# Side-chain requirements of a minibinder against a GP-PDE domain-containing protein

The target was a GP-PDE domain-containing protein from the Terrabacteria group.

Target sequence: MPQVIGHRGAAGTHPENTMVSFRRAFELGVDGIEFDVHRTADGHLVVIHDPAVDRTTDGSGLVMAMTLEQIRALDAGSWKDPRFAGERVPTLQELVRATPPGVRLYLELKAGSVHYPGIEQELVDLLKAEGVLDRTQVSSFDHRALVKLKEICPELPLGMLTSSNLVDPVGMAKAIGCEAIHPAWPWVTPEYVEAAHAAGLKVNCWTVNDPLAIALMQNAGVDGIMTDYPERLRNG

Starting sequence of the 76-residue minibinder: MTERQKNSIEIMRKVLEQAEEDFTPENVALLRPVVVNFAYLFGVDLADKGLDNLDDKEFVKTAKEFFEEVVKEEGV

Predicted complex (target, then binder):
Amino acid sequence: MPQVIGHRGAAGTHPENTMVSFRRAFELGVDGIEFDVHRTADGHLVVIHDPAVDRTTDGSGLVMAMTLEQIRALDAGSWKDPRFAGERVPTLQELVRATPPGVRLYLELKAGSVHYPGIEQELVDLLKAEGVLDRTQVSSFDHRALVKLKEICPELPLGMLTSSNLVDPVGMAKAIGCEAIHPAWPWVTPEYVEAAHAAGLKVNCWTVNDPLAIALMQNAGVDGIMTDYPERLRNG
Amino acid sequence: MTERQKNSIEIMRKVLEQAEEDFTPENVALLRPVVVNFAYLFGVDLADKGLDNLDDKEFVKTAKEFFEEVVKEEGV
Repeated sequence: MPQVIGHRGAAGTHPENTMVSFRRAFELGVDGIEFDVHRTADGHLVVIHDPAVDRTTDGSGLVMAMTLEQIRALDAGSWKDPRFAGERVPTLQELVRATPPGVRLYLELKAGSVHYPGIEQELVDLLKAEGVLDRTQVSSFDHRALVKLKEICPELPLGMLTSSNLVDPVGMAKAIGCEAIHPAWPWVTPEYVEAAHAAGLKVNCWTVNDPLAIALMQNAGVDGIMTDYPERLRNG
Repeated sequence: MTERQKNSIEIMRKVLEQAEEDFTPENVALLRPVVVNFAYLFGVDLADKGLDNLDDKEFVKTAKEFFEEVVKEEGV
């Protein structure tokens, strides 16, 4: 059975990338949580998907142009449902410290090679300081950031994110030194998984929400499923 | 048949039935990767079954014919 990975927590029912969403995922017994990291203007790593705060908070503007204080003042819950009013954008440190020891961290690093000079080292330093390096996998669509992470910290497990139906996903992942490929689920077949496994690579697909798509990915033999609805993998 | 082949028949049956009963772009979009996975597990090239380059309506029809052939051949 594949690992159950809560996408931005339990984002189908709770506001994505908030502590209440992650706590719900923990209650549902996930094997891991997936979440997204940006950096504030004053250098803090924060948990939010979009480069702008507009979609998932009551504010507006780019995360990279706002201080932590400005980010922490925003309501990150009401956009989903008024009952979540008062939820905040978490810091990475806050999330890591709140994550139970048996739950893996699947961290997506955003645009490090372009928008956030030095973020790769800052991330590694934080993960080491918090003692969670050995239970964290870092993924990115910015494959150049993954190359840099591999140079900085060769022992850090990496996942190669892709939304493209790549001609040679195995070769690309191996060239970077990733342990896993993180493809969009419609591209994943048993052949895809078999080729990855033959090369010693895991396959963690995203974002799989439809119960029949979940069954398809389970049958394809993927190693992990990133889903907004972790409860759907518990019922078969 | 292998367990994965048996599971693939069940998934294909459900998704195909859904696309026939409720013909929407979303349901056909789900059916397309299901057919790819199913064909692989039974050793079938989609081009040989005419399942490449079809519009949604022709795809559902042809996928149903392909599915019924496999079910008949396997005795299920």

All structures and outcomes described here were predicted by computation, and none rests on a measurement.

## The binder's first helix and target Asn219

In the first round, Ile11Val was predicted to strongly disfavor complex formation relative to the starting design, which served as the baseline. Ile11, in the binder's first helix, had rested against Ala215, Leu216 and Asn219 on a helix of the target. The variant could not be placed on the target with confidence, so its contacts were unknown. Valine keeps the branched, nonpolar character of isoleucine but is one carbon smaller, which suggested that the extra reach mattered. Ile11 was retained.

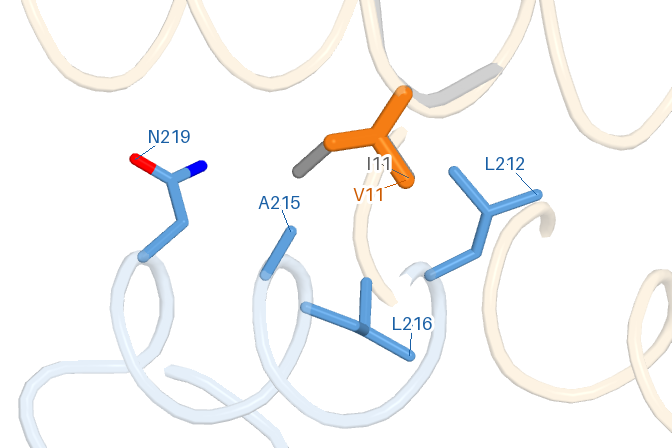
Ile11Val laid onto the earlier design's pose, with the old side chain in gray, the new one in orange and target Leu212, Ala215, Leu216 and Asn219 in blue. Dashes in these pictures mark polar contacts in a single prediction; only those that persist from model to model count as bonds in the text.

Asn7Asp, in the second round, made the modelled binder stick to the target much less tightly. One turn from Ile11, binder Asn7 had lain against target Asn219 and formed a hydrogen bond with it, whereas no reliable binding arrangement emerged for the aspartate variant. Aspartate has almost the same shape as asparagine, but it is charged and lacks the amide's hydrogen-bond donor. Either difference could have spoiled the pairing, and the baseline was left unchanged.

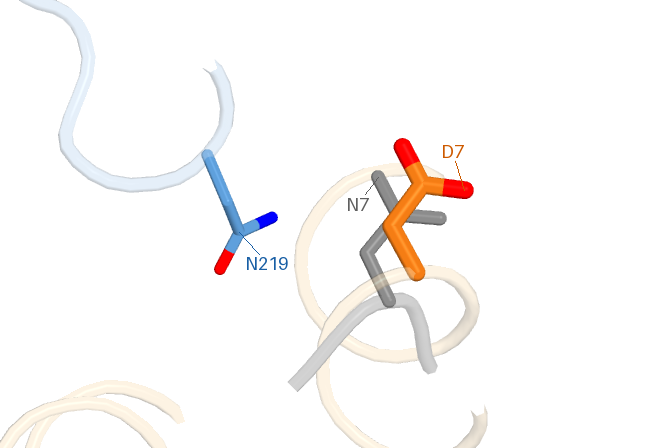
Asn7Asp beside target Asn219.

## The surface around target Pro190 and Glu194

When Tyr40Arg was applied in the third round, predicted binding went down. Tyr40, in the binder's second helix, had covered target Pro190 and Glu191 and hydrogen-bonded to Glu194. Arginine kept only the contact with Glu191, adding a salt bridge to it, and binder Arg4 lost its hydrogen bond to the backbone of target Ala220. The new charge pair apparently did not compensate for an aromatic ring that could lie against proline while presenting a hydroxyl to glutamate. The tyrosine stayed.

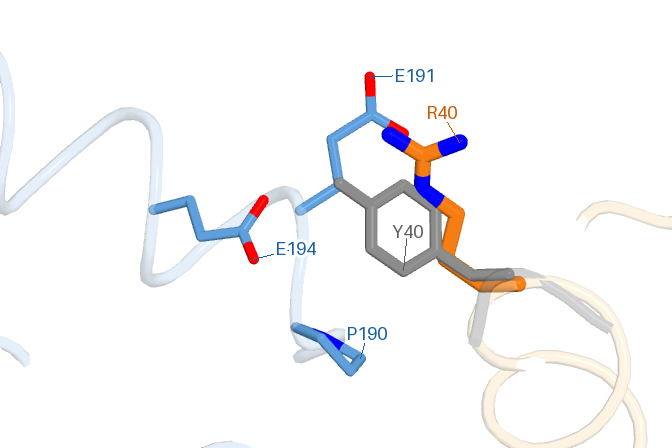
Tyr40Arg with target Pro190, Glu191 and Glu194.

In the Asn37His variant of the fourth round, computed recognition of the target was improved over the baseline. Like the asparagine before it, this second-helix histidine hydrogen-bonded to the backbone of target Val188, in a loop, and touched Thr189, Pro190 and Leu216. The only new contact arose nearby, between binder Pro33 and target Leu216. The imidazole ring may have filled the site more fully while preserving the polar link, although its own contacts did not explain the gain. His37 entered the baseline.

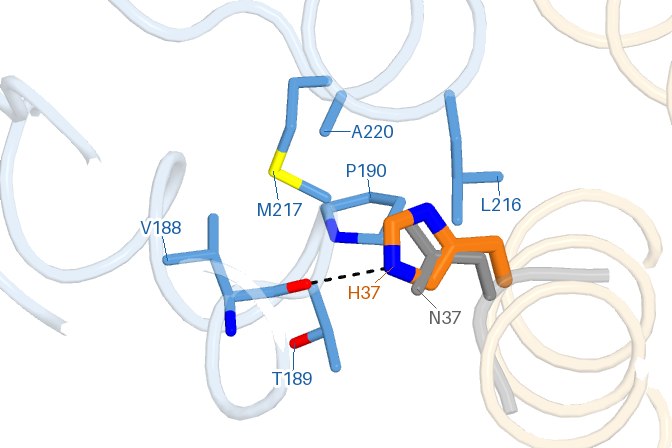
Asn37His among target Val188, Thr189, Pro190, Leu216, Met217 and Ala220.

Relative to this new baseline, Arg4Ile was predicted in the fifth round to greatly disfavor complex formation. Near the start of the binder's first helix, the Arg4 side chain had formed a salt bridge with target Glu194 and hydrogen bonds to the backbone of target Asn219 and Ala220. Isoleucine preserved only the bond from the binder's own main chain to Asn219. A hydrocarbon side chain cannot satisfy those polar groups, which probably accounted for the loss, and the substitution was discarded.

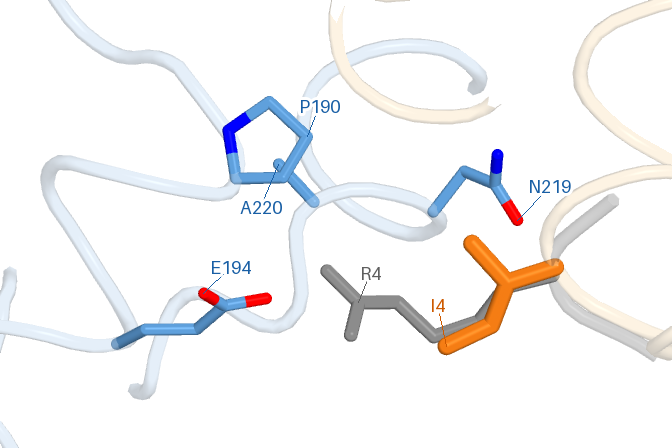
Arg4Ile with target Pro190, Glu194, Asn219 and Ala220.

The sixth round introduced Leu41Phe, which was expected to make the binder hold the target more tightly. Leu41, in the binder's second helix, had contacted only target Pro190, whereas phenylalanine reached both Pro190 and Asn219. The broader ring plausibly helped by spanning these two helices of the target. Binder Arg4 lost its salt bridge with target Glu194 in the same model, which implied that this charge pair was dispensable. Phe41 was carried forward alongside His37.

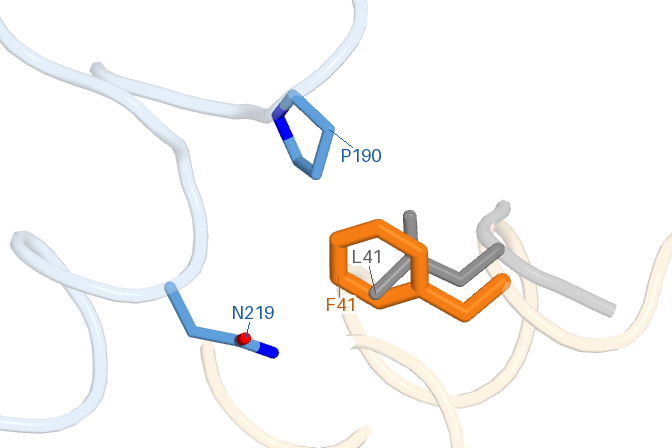
Leu41Phe with target Pro190 and Asn219.

## Along the target helix from Leu212 to Ala220

With Arg4Tyr in the seventh round, predicted binding fell sharply. In the baseline, binder Arg4 still lay against target Asn219 and hydrogen-bonded to the backbone of Asn219 and Ala220, but the tyrosine variant yielded no trustworthy model of the complex. Tyrosine can donate a hydrogen bond, yet its hydroxyl is fixed at the end of a bulky, rigid ring and may have been unable to approach those backbone groups. Arg4 remained.

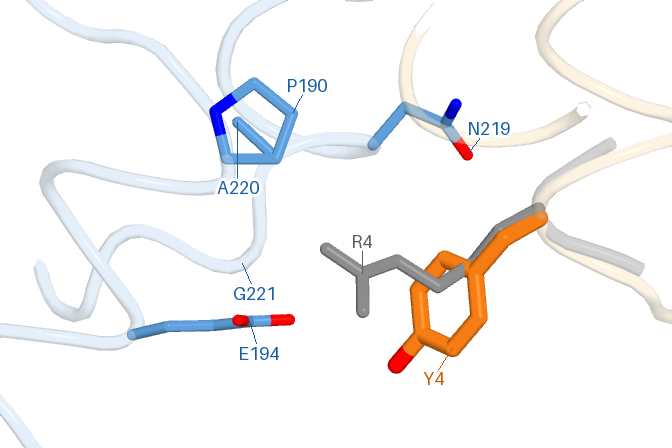
Arg4Tyr with target Pro190, Glu194, Asn219, Ala220 and Gly221.

In the eighth round, the Lys14Gly variant showed poorer predicted recognition than the baseline. Lys14, in the binder's first helix, had leaned on target Leu212, and glycine hardly reached that residue. Removing the lysine's methylene groups probably left the leucine less well covered. Glycine also tends to destabilize helices, so a less stable first helix may have contributed. The substitution was not kept.

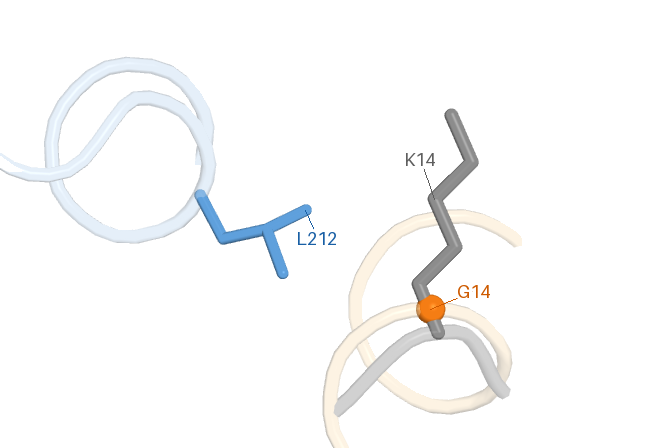
Lys14Gly beside target Leu212.

His37Asn, which restored the starting residue in the ninth round, was computed to disfavor complex formation by a wide margin. The binder's asparagine still touched target Pro190 and Leu216, but it lacked the histidine's contact with Thr189 and its hydrogen bond to the Val188 backbone. Asparagine had made both interactions in the starting design, when binder position 41 was leucine. Its ability to reach the target loop therefore seemed to depend on its neighbors, whereas histidine reached the loop in both settings. The baseline kept His37.

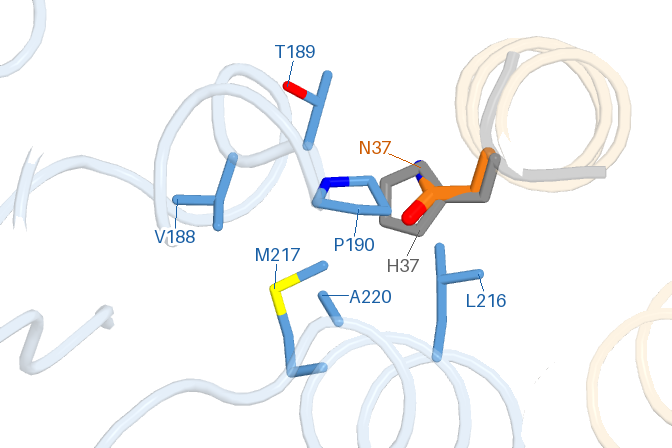
His37Asn among target Val188, Thr189, Pro190, Leu216, Met217 and Ala220.

In the tenth round, Arg4Gln left the modelled binder sticking about as tightly as before. Glutamine lost the hydrogen bond to target Ala220 but maintained the interactions with target Asn219, including the bond to its backbone. Taken with the isoleucine and tyrosine results, this suggested that binder position 4 needed a flexible hydrogen-bond donor more than a positive charge. As there was no clear gain, arginine was retained.

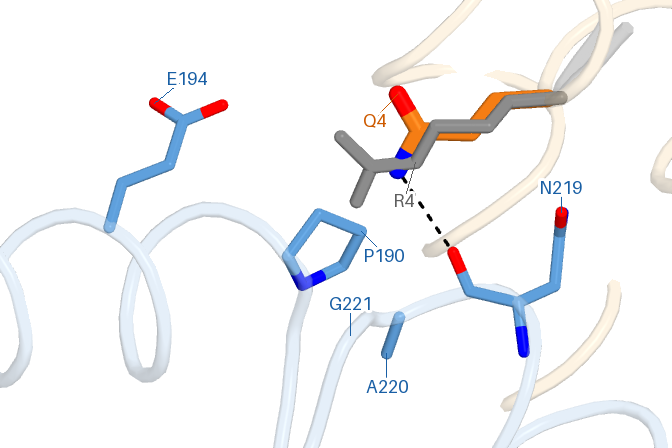
Arg4Gln with target Pro190, Glu194, Asn219, Ala220 and Gly221.

When Ile11His was applied in the eleventh round, computed binding dropped steeply. Binder Ile11 sat against target Ala215 and Leu216 in the baseline, and the variant's position on the target was too uncertain for contacts to be assigned. A flat, polar imidazole was presumably a poor match for this aliphatic patch, in contrast to the site at binder position 37, which offered it a backbone partner. The baseline did not change.

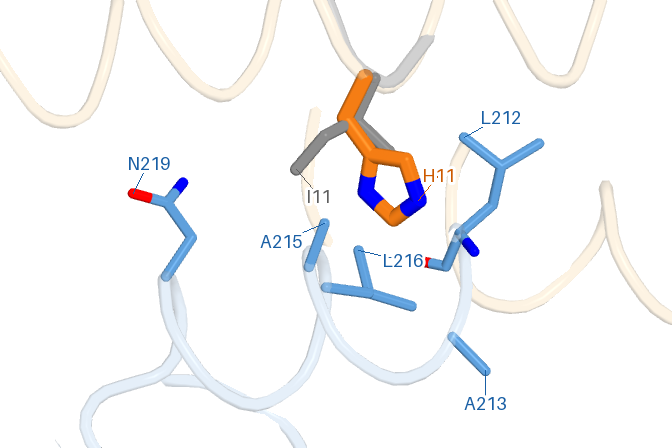
Ile11His laid onto the earlier design's pose, with target Leu212, Ala213, Ala215, Leu216 and Asn219.

For the Phe41Tyr variant of the twelfth round, predicted recognition was roughly equal to that of the baseline. The binder's ring stayed on target Pro190, while its packing against target Asn219 gave way to a hydrogen bond with that residue's backbone. A hydroxyl must shed water to form such a bond, which may explain why little was gained. Phe41 was kept.

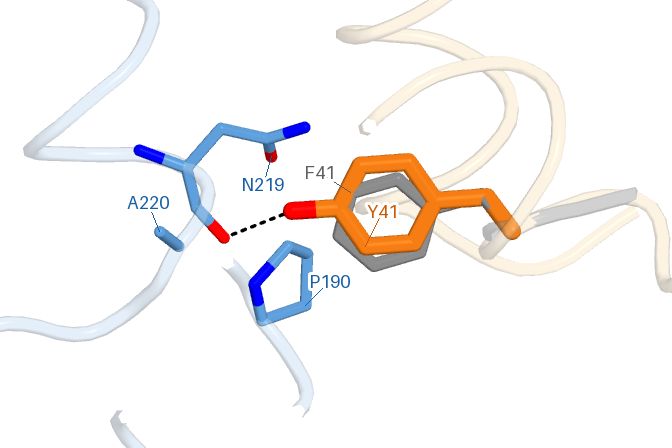
Phe41Tyr with target Pro190, Asn219 and Ala220.

Against the same baseline, Ile11Glu was predicted in the thirteenth round to heavily disfavor complex formation. Where the binder's isoleucine had met target Ala215 and Leu216, glutamate gave no dependable bound structure. Burying a carboxylate against these nonpolar residues would be costly. Since valine and histidine had also fared badly, the position appeared to be sensitive to both shape and polarity, and Ile11 again stayed.

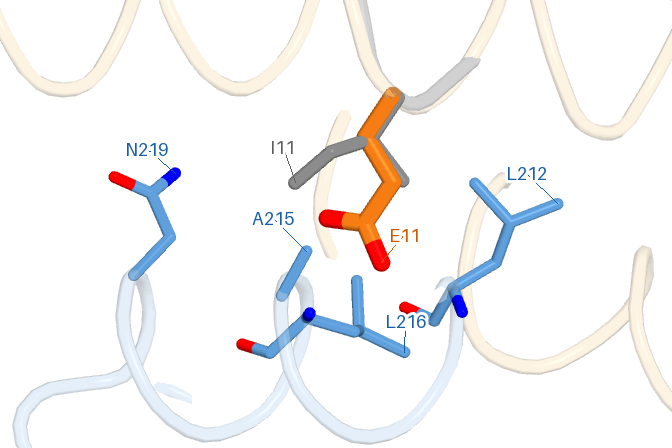
Ile11Glu laid onto the earlier design's pose, with target Leu212, Ala215, Leu216 and Asn219.

## The region of target Trp185, Asp210 and Leu212

Leu30Val, in the fourteenth round, was expected to make the binder grip the target far less tightly. From the binder's second helix, Leu30 had reached target Trp185, Leu212 and Ala213, of which valine touched only Leu212. The losses extended to the first helix, where binder Lys14 left target Leu212 and binder Arg4 lost its hydrogen bonds to the backbone of target Asn219 and Ala220. The shorter, beta-branched side chain may thus have altered how the whole binder was seated. Leu30 was retained.

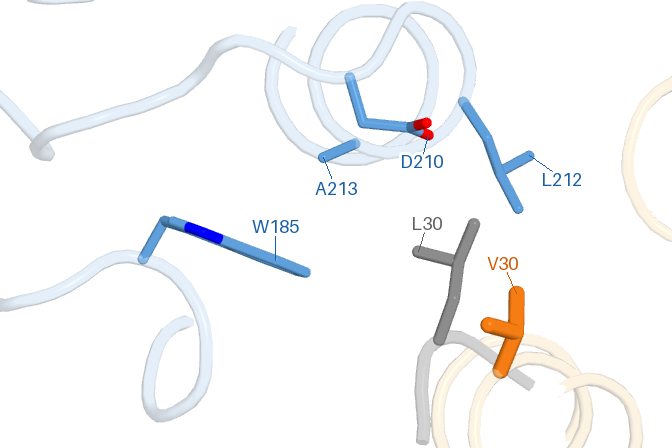
Leu30Val with target Trp185, Asp210, Leu212 and Ala213.

With Gln18Arg in the fifteenth round, predicted binding went up. Gln18, in the binder's first helix, had only grazed target Leu212, whereas the longer, positively charged arginine formed a salt bridge with Asp210 in a target loop. Binder Leu30 lost its contact with target Leu212 but remained against Trp185 and Ala213. The gain most likely came from giving an underused position a complementary partner, unlike Tyr40Arg, where a salt bridge had displaced an extensively engaged side chain. Arg18 joined the baseline.

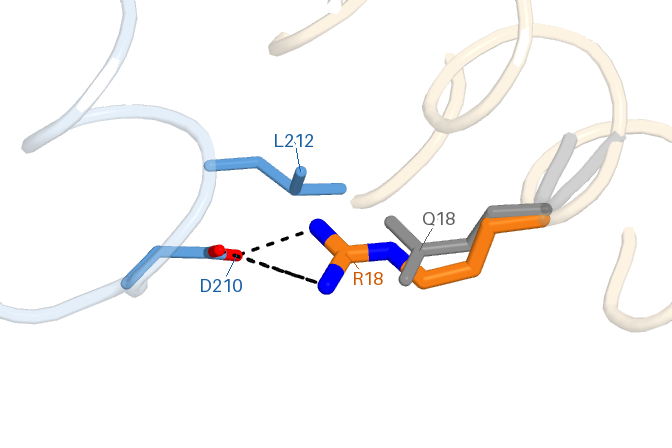
Gln18Arg with target Asp210 and Leu212.

In the Lys14Leu variant of the sixteenth round, modelled recognition was about the same as in the updated baseline. Leucine lay against target Leu212 just as the binder's lysine had. Together with the glycine result, this suggested that position 14 contributed hydrocarbon bulk or helix stability, and that its charge mattered little. Lys14 stayed in place.

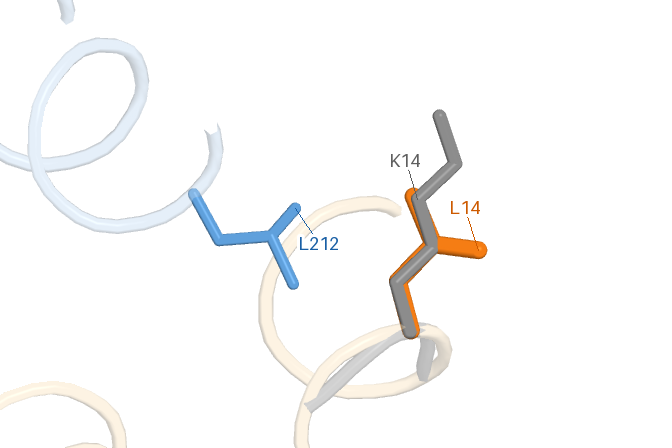
Lys14Leu beside target Leu212.

## Between target Pro190 and Asn219

Phe41Tyr recurred in the seventeenth round, now with Arg18 in the binder, and was predicted to leave complex formation essentially unaffected. This time tyrosine preserved the phenylalanine's contacts with target Pro190 and Asn219 while adding a hydrogen bond to the Asn219 backbone, and binder Pro33 came into contact with target Trp185. The contacts alone did not explain why these additions brought no benefit, but the outcome again pointed to the aromatic ring as the useful feature. The substitution was not adopted.

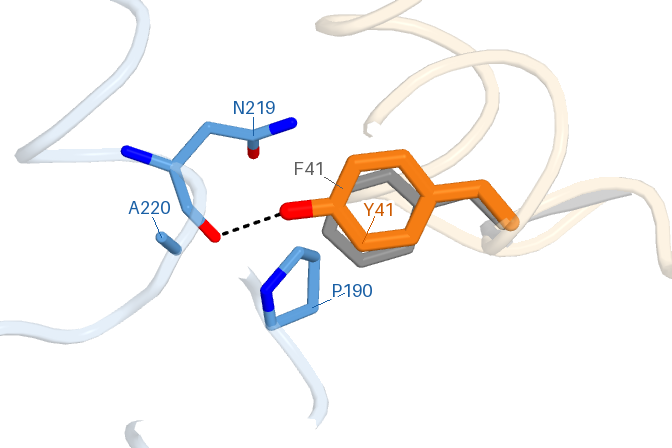
Phe41Tyr alongside target Pro190, Asn219 and Ala220.

## The interface as a whole

The best design was Gln18Arg+Asn37His+Leu41Phe. It was predicted to bind far better than the starting design, and its interface was modelled with confidence.

Final sequence: MTERQKNSIEIMRKVLERAEEDFTPENVALLRPVVVHFAYFFGVDLADKGLDNLDDKEFVKTAKEFFEEVVKEEGV

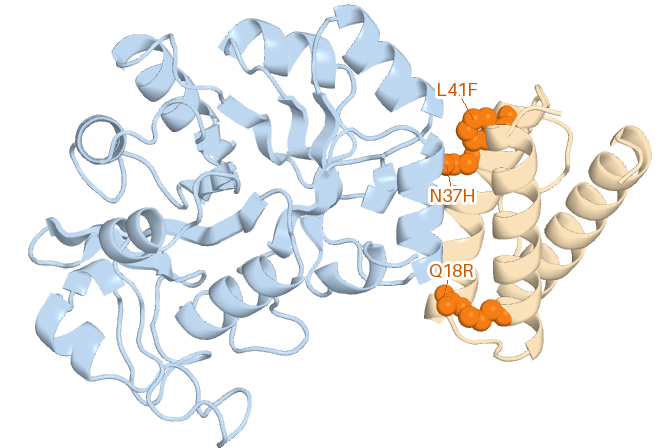
The final complex, with the target in pale blue, the binder in pale orange and the side chains of Gln18Arg+Asn37His+Leu41Phe as orange spheres.

The predictions favored a closely fitted nonpolar center, with binder Ile11 on target Ala215 and Leu216, and binder Leu30 on target Trp185 and Ala213. At binder position 14, either lysine or leucine served to cover target Leu212. Binder Val15, Pro33 and Val34 also touched this surface but were never varied. Over target Pro190, the models preferred aromatic side chains: tyrosine at binder position 40, and phenylalanine or tyrosine at 41.

Around this center, the predictions favored polar groups with specific partners. These were arginine or glutamine at binder position 4 for the backbone of target Asn219, asparagine at 7 for the same target residue, histidine at 37 for the backbone of target Val188, and arginine at 18 for target Asp210. In the binder, they disfavored shortening position 11 or 30 to valine, placing histidine or glutamate at 11, and introducing isoleucine or tyrosine at 4, aspartate at 7 or glycine at 14. They also weighed against returning to asparagine at 37 and against giving up the ring at 40 for a salt bridge.